The target is an outer membrane protein from Flavobacteriales that contains a beta-barrel domain. Its sequence, which may cover just that domain, is: MKKVFVLTVLFVGLAIMNSYGQEGFAAKAGFNNVSMSFDSGDEFFGDVSDSELGFYLGGGYNFYLSEEFDIEPSLLLSFVNDLTSLYVPVMFKYKVADKFNIQAGPQINYLLEDVPDGEFGLDVAFGGGYQIDDNWFVEARYGLQISRGGDFGDVVDINTLTVGAGYRFN

The starting design is a 66-residue minibinder: SEFFYPLARYFEKRLAAGEASDARIEEFLVKFLRRELEKKSDDPEEVEAKVKEIVAWFKKRLAAAQ

Computed backbone of the complex, before any changes:
């Protein structure tokens, strides 16, 4: 807690000096593949697995922490068939190279549909990003749902793969 | 949660392919949901009410897909 506070204060001071450098909003869009698997315990259905492809759009704001680290909260709307969800990732980024980062962080997923149970979920996400030029980047993230409201979370494995592009306004 | 939508899509695909019937899917859902909900609640009336609610949701969605 204190280390995060100190880093935040230092970053704000440096950001005042570099008003448009490492920070900023990005618009994002891409593809979202949601996979489900579970053992039904039923001889007829057996091991169930399936996936569905959709898309997402939204935005994020990248906060500069240091030469090595950024943090990027985002708000993403996901559309898979007629299902709409809100994803709120908060990704810590390690800038492995000039144009390449790896990322990990928590992600809230919230189902914006009327369902019987389990509208809220919590994931751990990790992935990477590549800066194509000053504005454009691509990113891919893999999410593991680790918790959610409702009675069925310990029965099924839910995984997501997102692959998309972003435009950072500089 | 995200479980019910992927599971409904799975059943829609099995129905469309002729690999399962509405009756077989309902039979499975009732058994599976009751079994899992009984692990979480000792109240039989609560379990049956939830099973009924969830099965109704599936039936509505599966009917709309056809």
């Amino acid at each position: 807690m204190k280390k995060v506070f100190v880093l935040t204060v230092l970053f704000v001071g440096l950001a005042i000096m570099n008003s448009y450098g490492q920070e900023g909003f990005a618009a994002k869009a891409g593809f979202n593949n949601v996979s489900m698997s579970f053992d039904s315990g039923d001889e007829f259905f057996g091991d169930v697995s399936d996936s569905e492809l959709g898309f997402y759009l939204g935005g994020g704001y990248n906060f500069y922490l240091s030469e090595e680290f950024d943090i990027e909260p985002s708000l993403l709307l996901s559309f898979v068939n007629d299902l709409t969800s809100l994803y709120v990732p908060v990704m810590f980024k390690y800038k492995v190279a000039d144009k390449f980062n790896i990322q990990a962080g928590p992600q809230i997923n919230y189902l914006l549909e009327d369902v019987p149970d389990g509208e809220f979920g919590l994931d751990v996400a990790f992935g990477g990003g590549y800066q194509i030029d000053d504005n454009w980047f691509v990113e891919a993230r893999y999410g593991l749902q680790i918790s959610r409201g409702g009675d069925f979370g310990d029965v099924v494995d839910i995984n997501t793969l997102t692959v998309g592009a972003g435009y950072r306004f500089n | 949660s995200e479980f019910f939508y992927p599971l409904a899509r799975y059943f829609e695909k099995r129905l469309a392919a002729g690999e399962a019937s509405d009756a077989r899917i309902e039979e499975f859902l009732v058994k599976f949901l009751r079994r899992e909900l009984e692990k979480k609640s000792d109240d039989p009336e609560e379990v049956e009410a939830k099973v009924k609610e969830i099965v109704a949701w599936f039936k509505k969605r599966l009917a709309a897909a056809q």

The binder has three helices. Helix 1 lies against target M36, F38 and the acidic D50 and E52, helix 2 meets target loops carrying F44, F45 and F152, and helix 3 reaches target P116. Every structure and binding effect described here comes from computation, not experiment. Mutations always refer to the binder, and each variant is compared with the template, the best design so far.

What does A23→E/L33→F do? The modelled interaction is essentially unchanged, so the template stays. In helix 2, position 23 makes no lasting target contact as alanine or glutamate, while position 33 rests against target F152 as either leucine or phenylalanine.

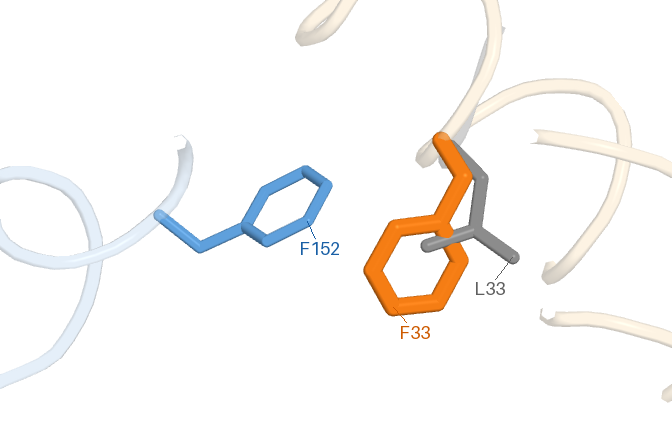
L33→F beside target F152, with the old side chain gray, the new one orange and target residues blue. In every panel, a dashed line is a polar contact in that particular model; the text counts only contacts that most of the models share.

How does K40→H/W57→I fare? It is predicted to impair binding, and no reliable bound arrangement emerges. In the template, K40 forms a salt bridge with target D154, while W57 covers target P116 and hydrogen-bonds to the D114 backbone. Mostly neutral histidine and an isoleucine with no side-chain donor probably cannot replace these polar links.

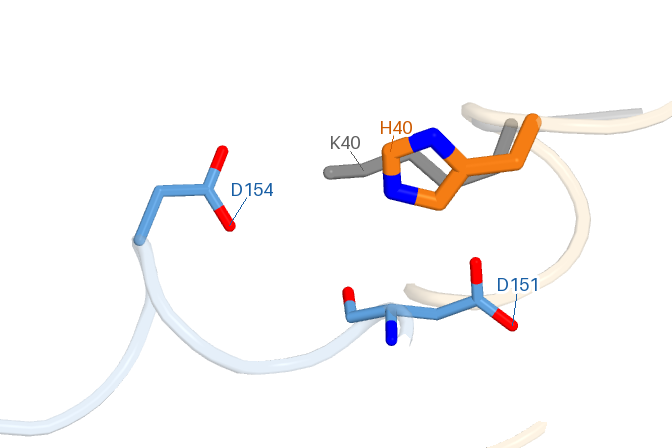
K40→H overlaid on the template's pose, near target D151 and D154.

What about E2→Q/Y10→F/K40→Y? The modelled interaction gets weaker, and the binder's placement becomes uncertain. Binder E2 had hydrogen-bonded to target Y87, Y10 had lain against target F45, V48 and D50, and K40 had paired with target D154. The mutations remove two charges and a hydroxyl, and any of these losses could matter.

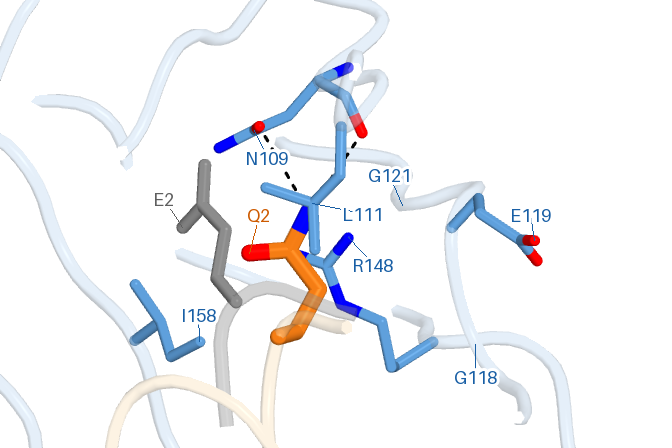
E2→Q with target N109, L111, R148 and I158.

What follows from R24→E/L33→F? Predicted binding suffers, with no dependable pose. Since L33→F was tolerated alongside A23→E, suspicion falls on position 24. The template's arginine lies against target F44 and F45, and a glutamate may be unwelcome beside these rings and the acidic target D42.

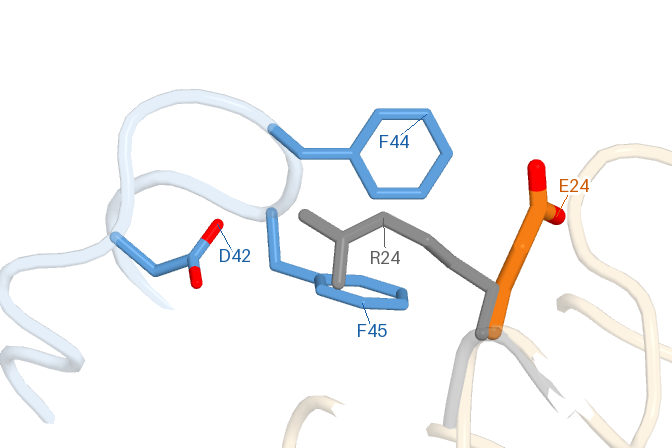
R24→E near target D42, F44 and F45.

How does F3→M/P6→L/E45→A compare? The modelled interaction gets much stronger, and this variant becomes the template. In helix 1, M3 keeps the phenylalanine's contacts with target M36, F152 and V156 but gives up F38. Where proline touched only target M36, L6 also reaches V34 and E52, and leucine generally suits a helix better. Binder E2 gains a hydrogen bond to target N109, although K13 loses one to the target S51 backbone. Position 45 makes no sustained contact either way. Better packing near the start of helix 1 is a plausible cause, but no mutation is tested alone.

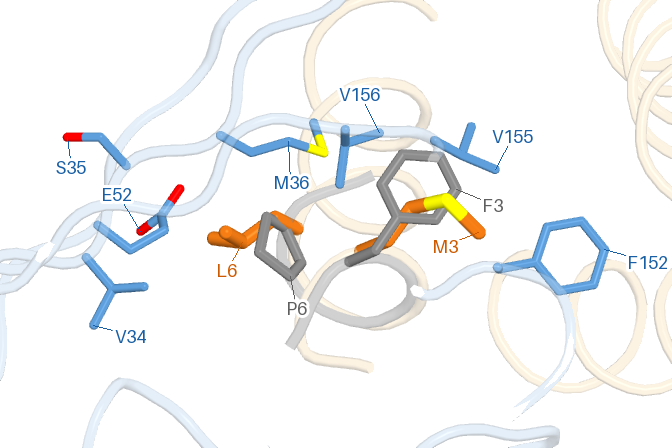
F3→M/P6→L among target V34, M36, E52, F152 and V156.

What happens with F32→W/L33→F? It is predicted to improve binding, and both mutations join the template. Binder F32 touched target F38 and V155. The larger tryptophan also reaches target S40 and F152, and its ring NH can supply the new hydrogen bond to the S40 backbone. Position 33 stays against target F152. The new contacts point toward W32, though F33 may contribute.

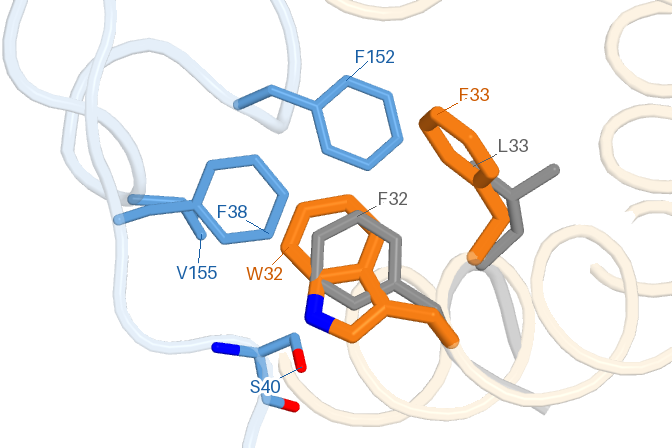
F32→W/L33→F with target F38, S40, F152 and V155.

And Y10→M/R24→I/W32→V? The modelled interaction gets much weaker. Binder M10 adds target M36 and F38 to the tyrosine's contacts, and I24 still meets target F44 and F45. V32, however, keeps only target V155 and loses the hydrogen bond, while binder E2 lets go of target N109. The space left by the tryptophan may outweigh the methionine's extra reach.

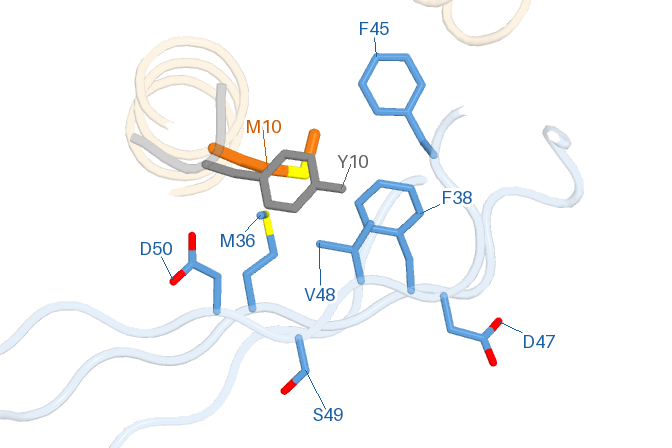
Y10→M near target M36, F38, F45 and V48.

Where does E2→N/R24→Q/E36→A lead? Predicted binding falls sharply. In the current template, E2 hydrogen-bonds to target N109 and Q145 and forms a salt bridge with R148. The shorter, neutral asparagine makes none of these links, touching target V34 and L83 instead. Binder Q24 also loses target F45, and A36 loses target V155, so the cost may be shared.

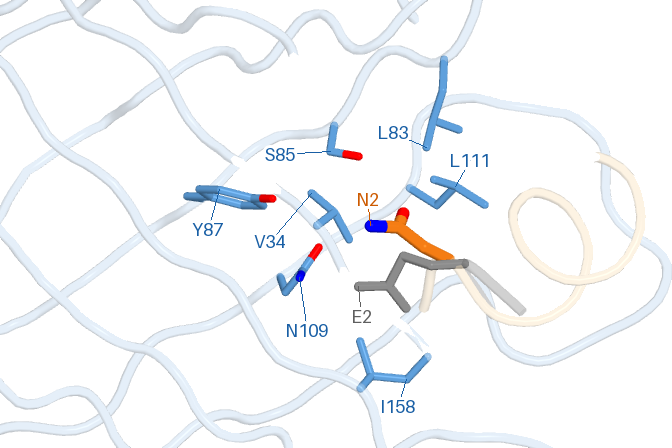
E2→N with target V34, L83, N109 and L111.

What is the effect of L6→M/W32→E? The modelled interaction weakens. Binder M6 retains target V34, S35 and M36, trading D50 for S51 and E52. E32 hydrogen-bonds to the backbone of target G41 and D42 but abandons F152 and V155. Polar bonds here may be a poor exchange for a ring covering hydrophobic surface.

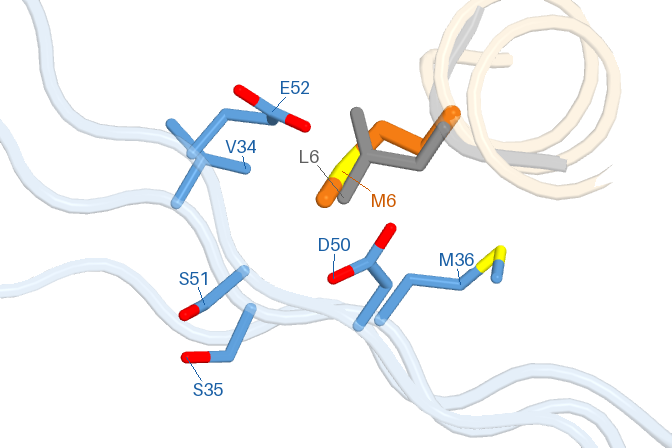
L6→M beside target V34, S35, M36, S51 and E52.

How does E2→A/Y10→M turn out? It is predicted to impair binding severely. Alanine at position 2 touches only target I158, losing the glutamate's hydrogen bonds and salt bridge. This time binder M10 meets only target V48 and loses F45, so its earlier reach seems to depend on the surrounding residues.

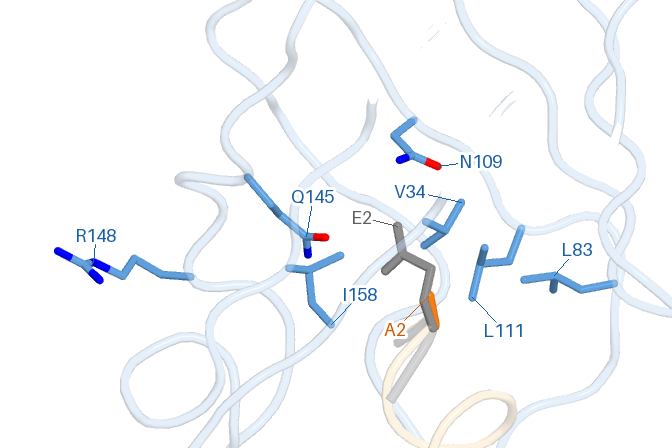
E2→A with target N109, Q145, R148 and I158.

What comes of R9→E/F28→L/E36→I? The modelled interaction becomes far weaker, with no trustworthy placement. Binder R9 had formed a salt bridge with target E52, which a glutamate would probably repel. F28 had covered target S40, D42 and F45, and E36 had touched target F152 and V155, so altered packing along helix 2 could also contribute.

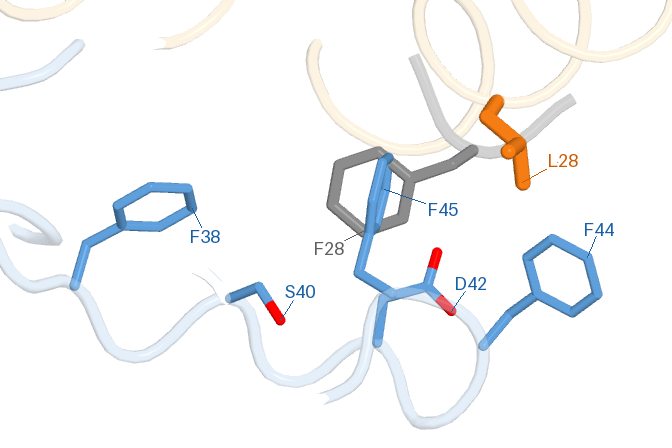
F28→L near target F38, S40, D42 and F45.

What about M3→F/R24→Y? Binding is predicted to worsen. The restored F3 adds target M36 and F38, and Y24 keeps target F44 and F45 while hydrogen-bonding to D42. Elsewhere, binder E2 loses its salt bridge to target R148, and S1 loses its backbone bond to target D117. One reading is that extra bulk displaces the start of helix 1, cancelling the local gains.

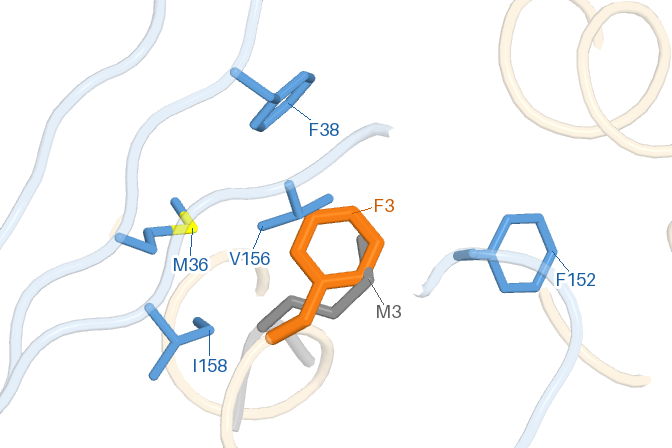
M3→F among target M36, F38, F152 and V156.

How does the binder respond to E2→D/L6→K? Its modelled interaction gets much weaker. Aspartate keeps the charge at position 2 but touches only target L111, apparently too short to reach the glutamate's polar partners. Binder K6 hydrogen-bonds to the target V34 backbone, yet places a charge beside hydrophobic V34 and M36 without pairing with nearby acids.

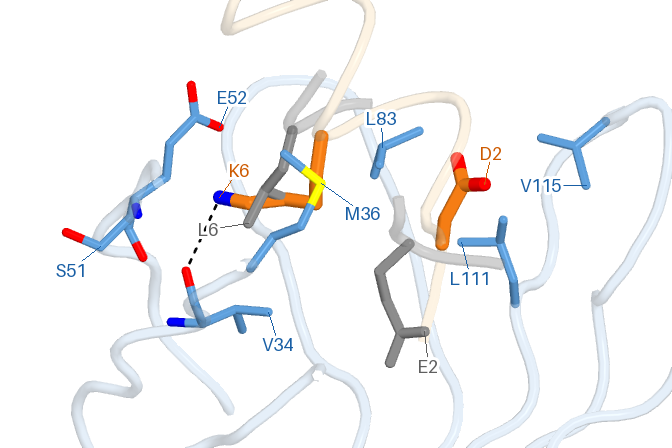
E2→D/L6→K with target V34, M36, E52 and L111.

What does S1→E/R14→E/E19→D bring? A large drop in predicted binding. Binder E1 keeps the backbone bonds to target D117 and G118 and adds a salt bridge to R148. E14 largely loses the arginine's contact with target F45, and position 19 only grazes target F44 before and after. These contacts hardly explain so large a drop, though added negative charge against an acidic surface might.

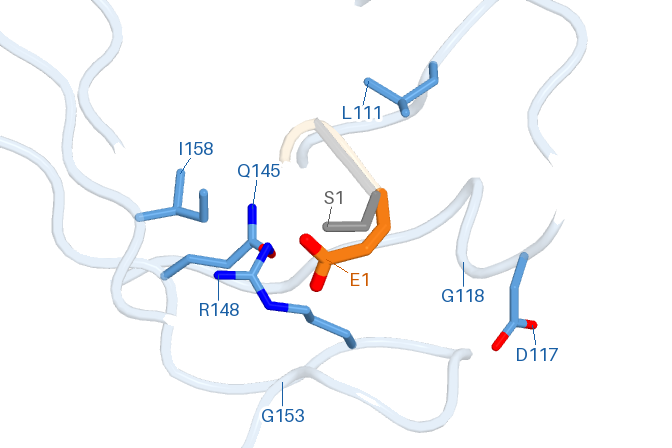
S1→E near target D117, G118 and R148.

How does F4→D/L7→N/F28→Y perform? It is predicted to impair binding greatly, and the model finds no convincing pose. Binder F4 had nestled against target P116, D117 and F152, and L7 against target M36 and F38. Small polar replacements probably leave these surfaces poorly covered. The effect of the added hydroxyl at position 28 cannot be separated out.

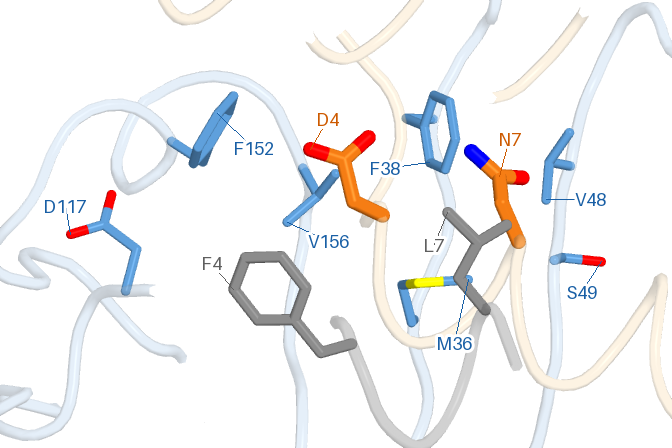
F4→D/L7→N overlaid on the template's pose, near target M36, F38, D117 and F152.

What happens with S1→W/Y5→F/W32→Y? The modelled interaction weakens markedly, leaving the binder's position in doubt. Tryptophan may crowd the spot where binder S1 bonded to the backbone of target D117 and G118. Position 5 loses its hydroxyl near target D82 and E113, and Y32 may not reproduce the tryptophan's fit against target F38, S40 and F152.

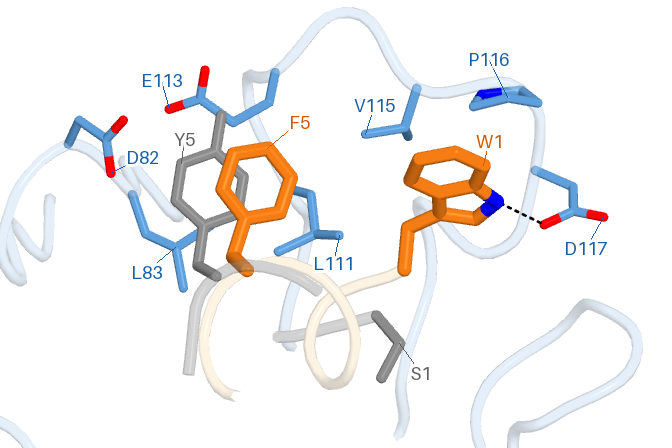
S1→W/Y5→F with target D82, L83, E113, V115 and D117.

And Y5→L/R9→L? Predicted binding declines. Binder L5 keeps target L83, E113 and V115, exchanging D82 for L111. L9 touches target E52 and N81 but cannot form the arginine's salt bridge. Purely hydrophobic side chains seem less suited to this acidic edge.

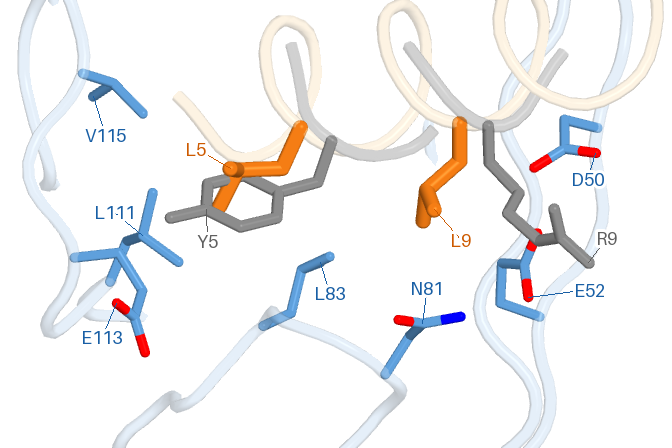
Y5→L/R9→L near target E52, N81, L83, L111 and V115.

The best design overall carries F3→M/P6→L/F32→W/L33→F/E45→A. It has a confidently modelled interface and is predicted to bind far better than the start: SEMFYLLARYFEKRLAAGEASDARIEEFLVKWFRRELEKKSDDPAEVEAKVKEIVAWFKKRLAAAQ

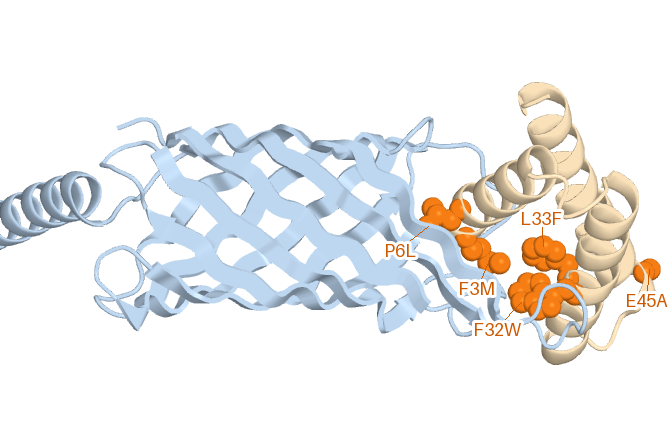
The final complex, with the target pale blue, the binder pale orange and the side chains that differ from the start as orange spheres.

What does this target want from a binder? The predictions favor a hydrophobic face on helix 1: M3 against target F152 and V156, F4 against P116 and F152, and L6 and L7 around M36. On helix 2, they favor tryptophan at position 32, which combines broad packing with a hydrogen bond to the target S40 backbone. Binder Y10, R14, R24 and F28 gather around target F45. At position 2, glutamate appears to have both the length and the charge for target N109, Q145 and R148. Binder R9, K13, K40, K50 and R61 offer positive partners to the target's many acids.

The predictions argue against shortening or neutralizing E2, shrinking W32, making the hydrophobic face polar, or replacing basic residues with acidic ones. Because the mutations came in groups, these preferences are inferences, and extra contacts at one position repeatedly fail to deliver stronger predicted binding overall.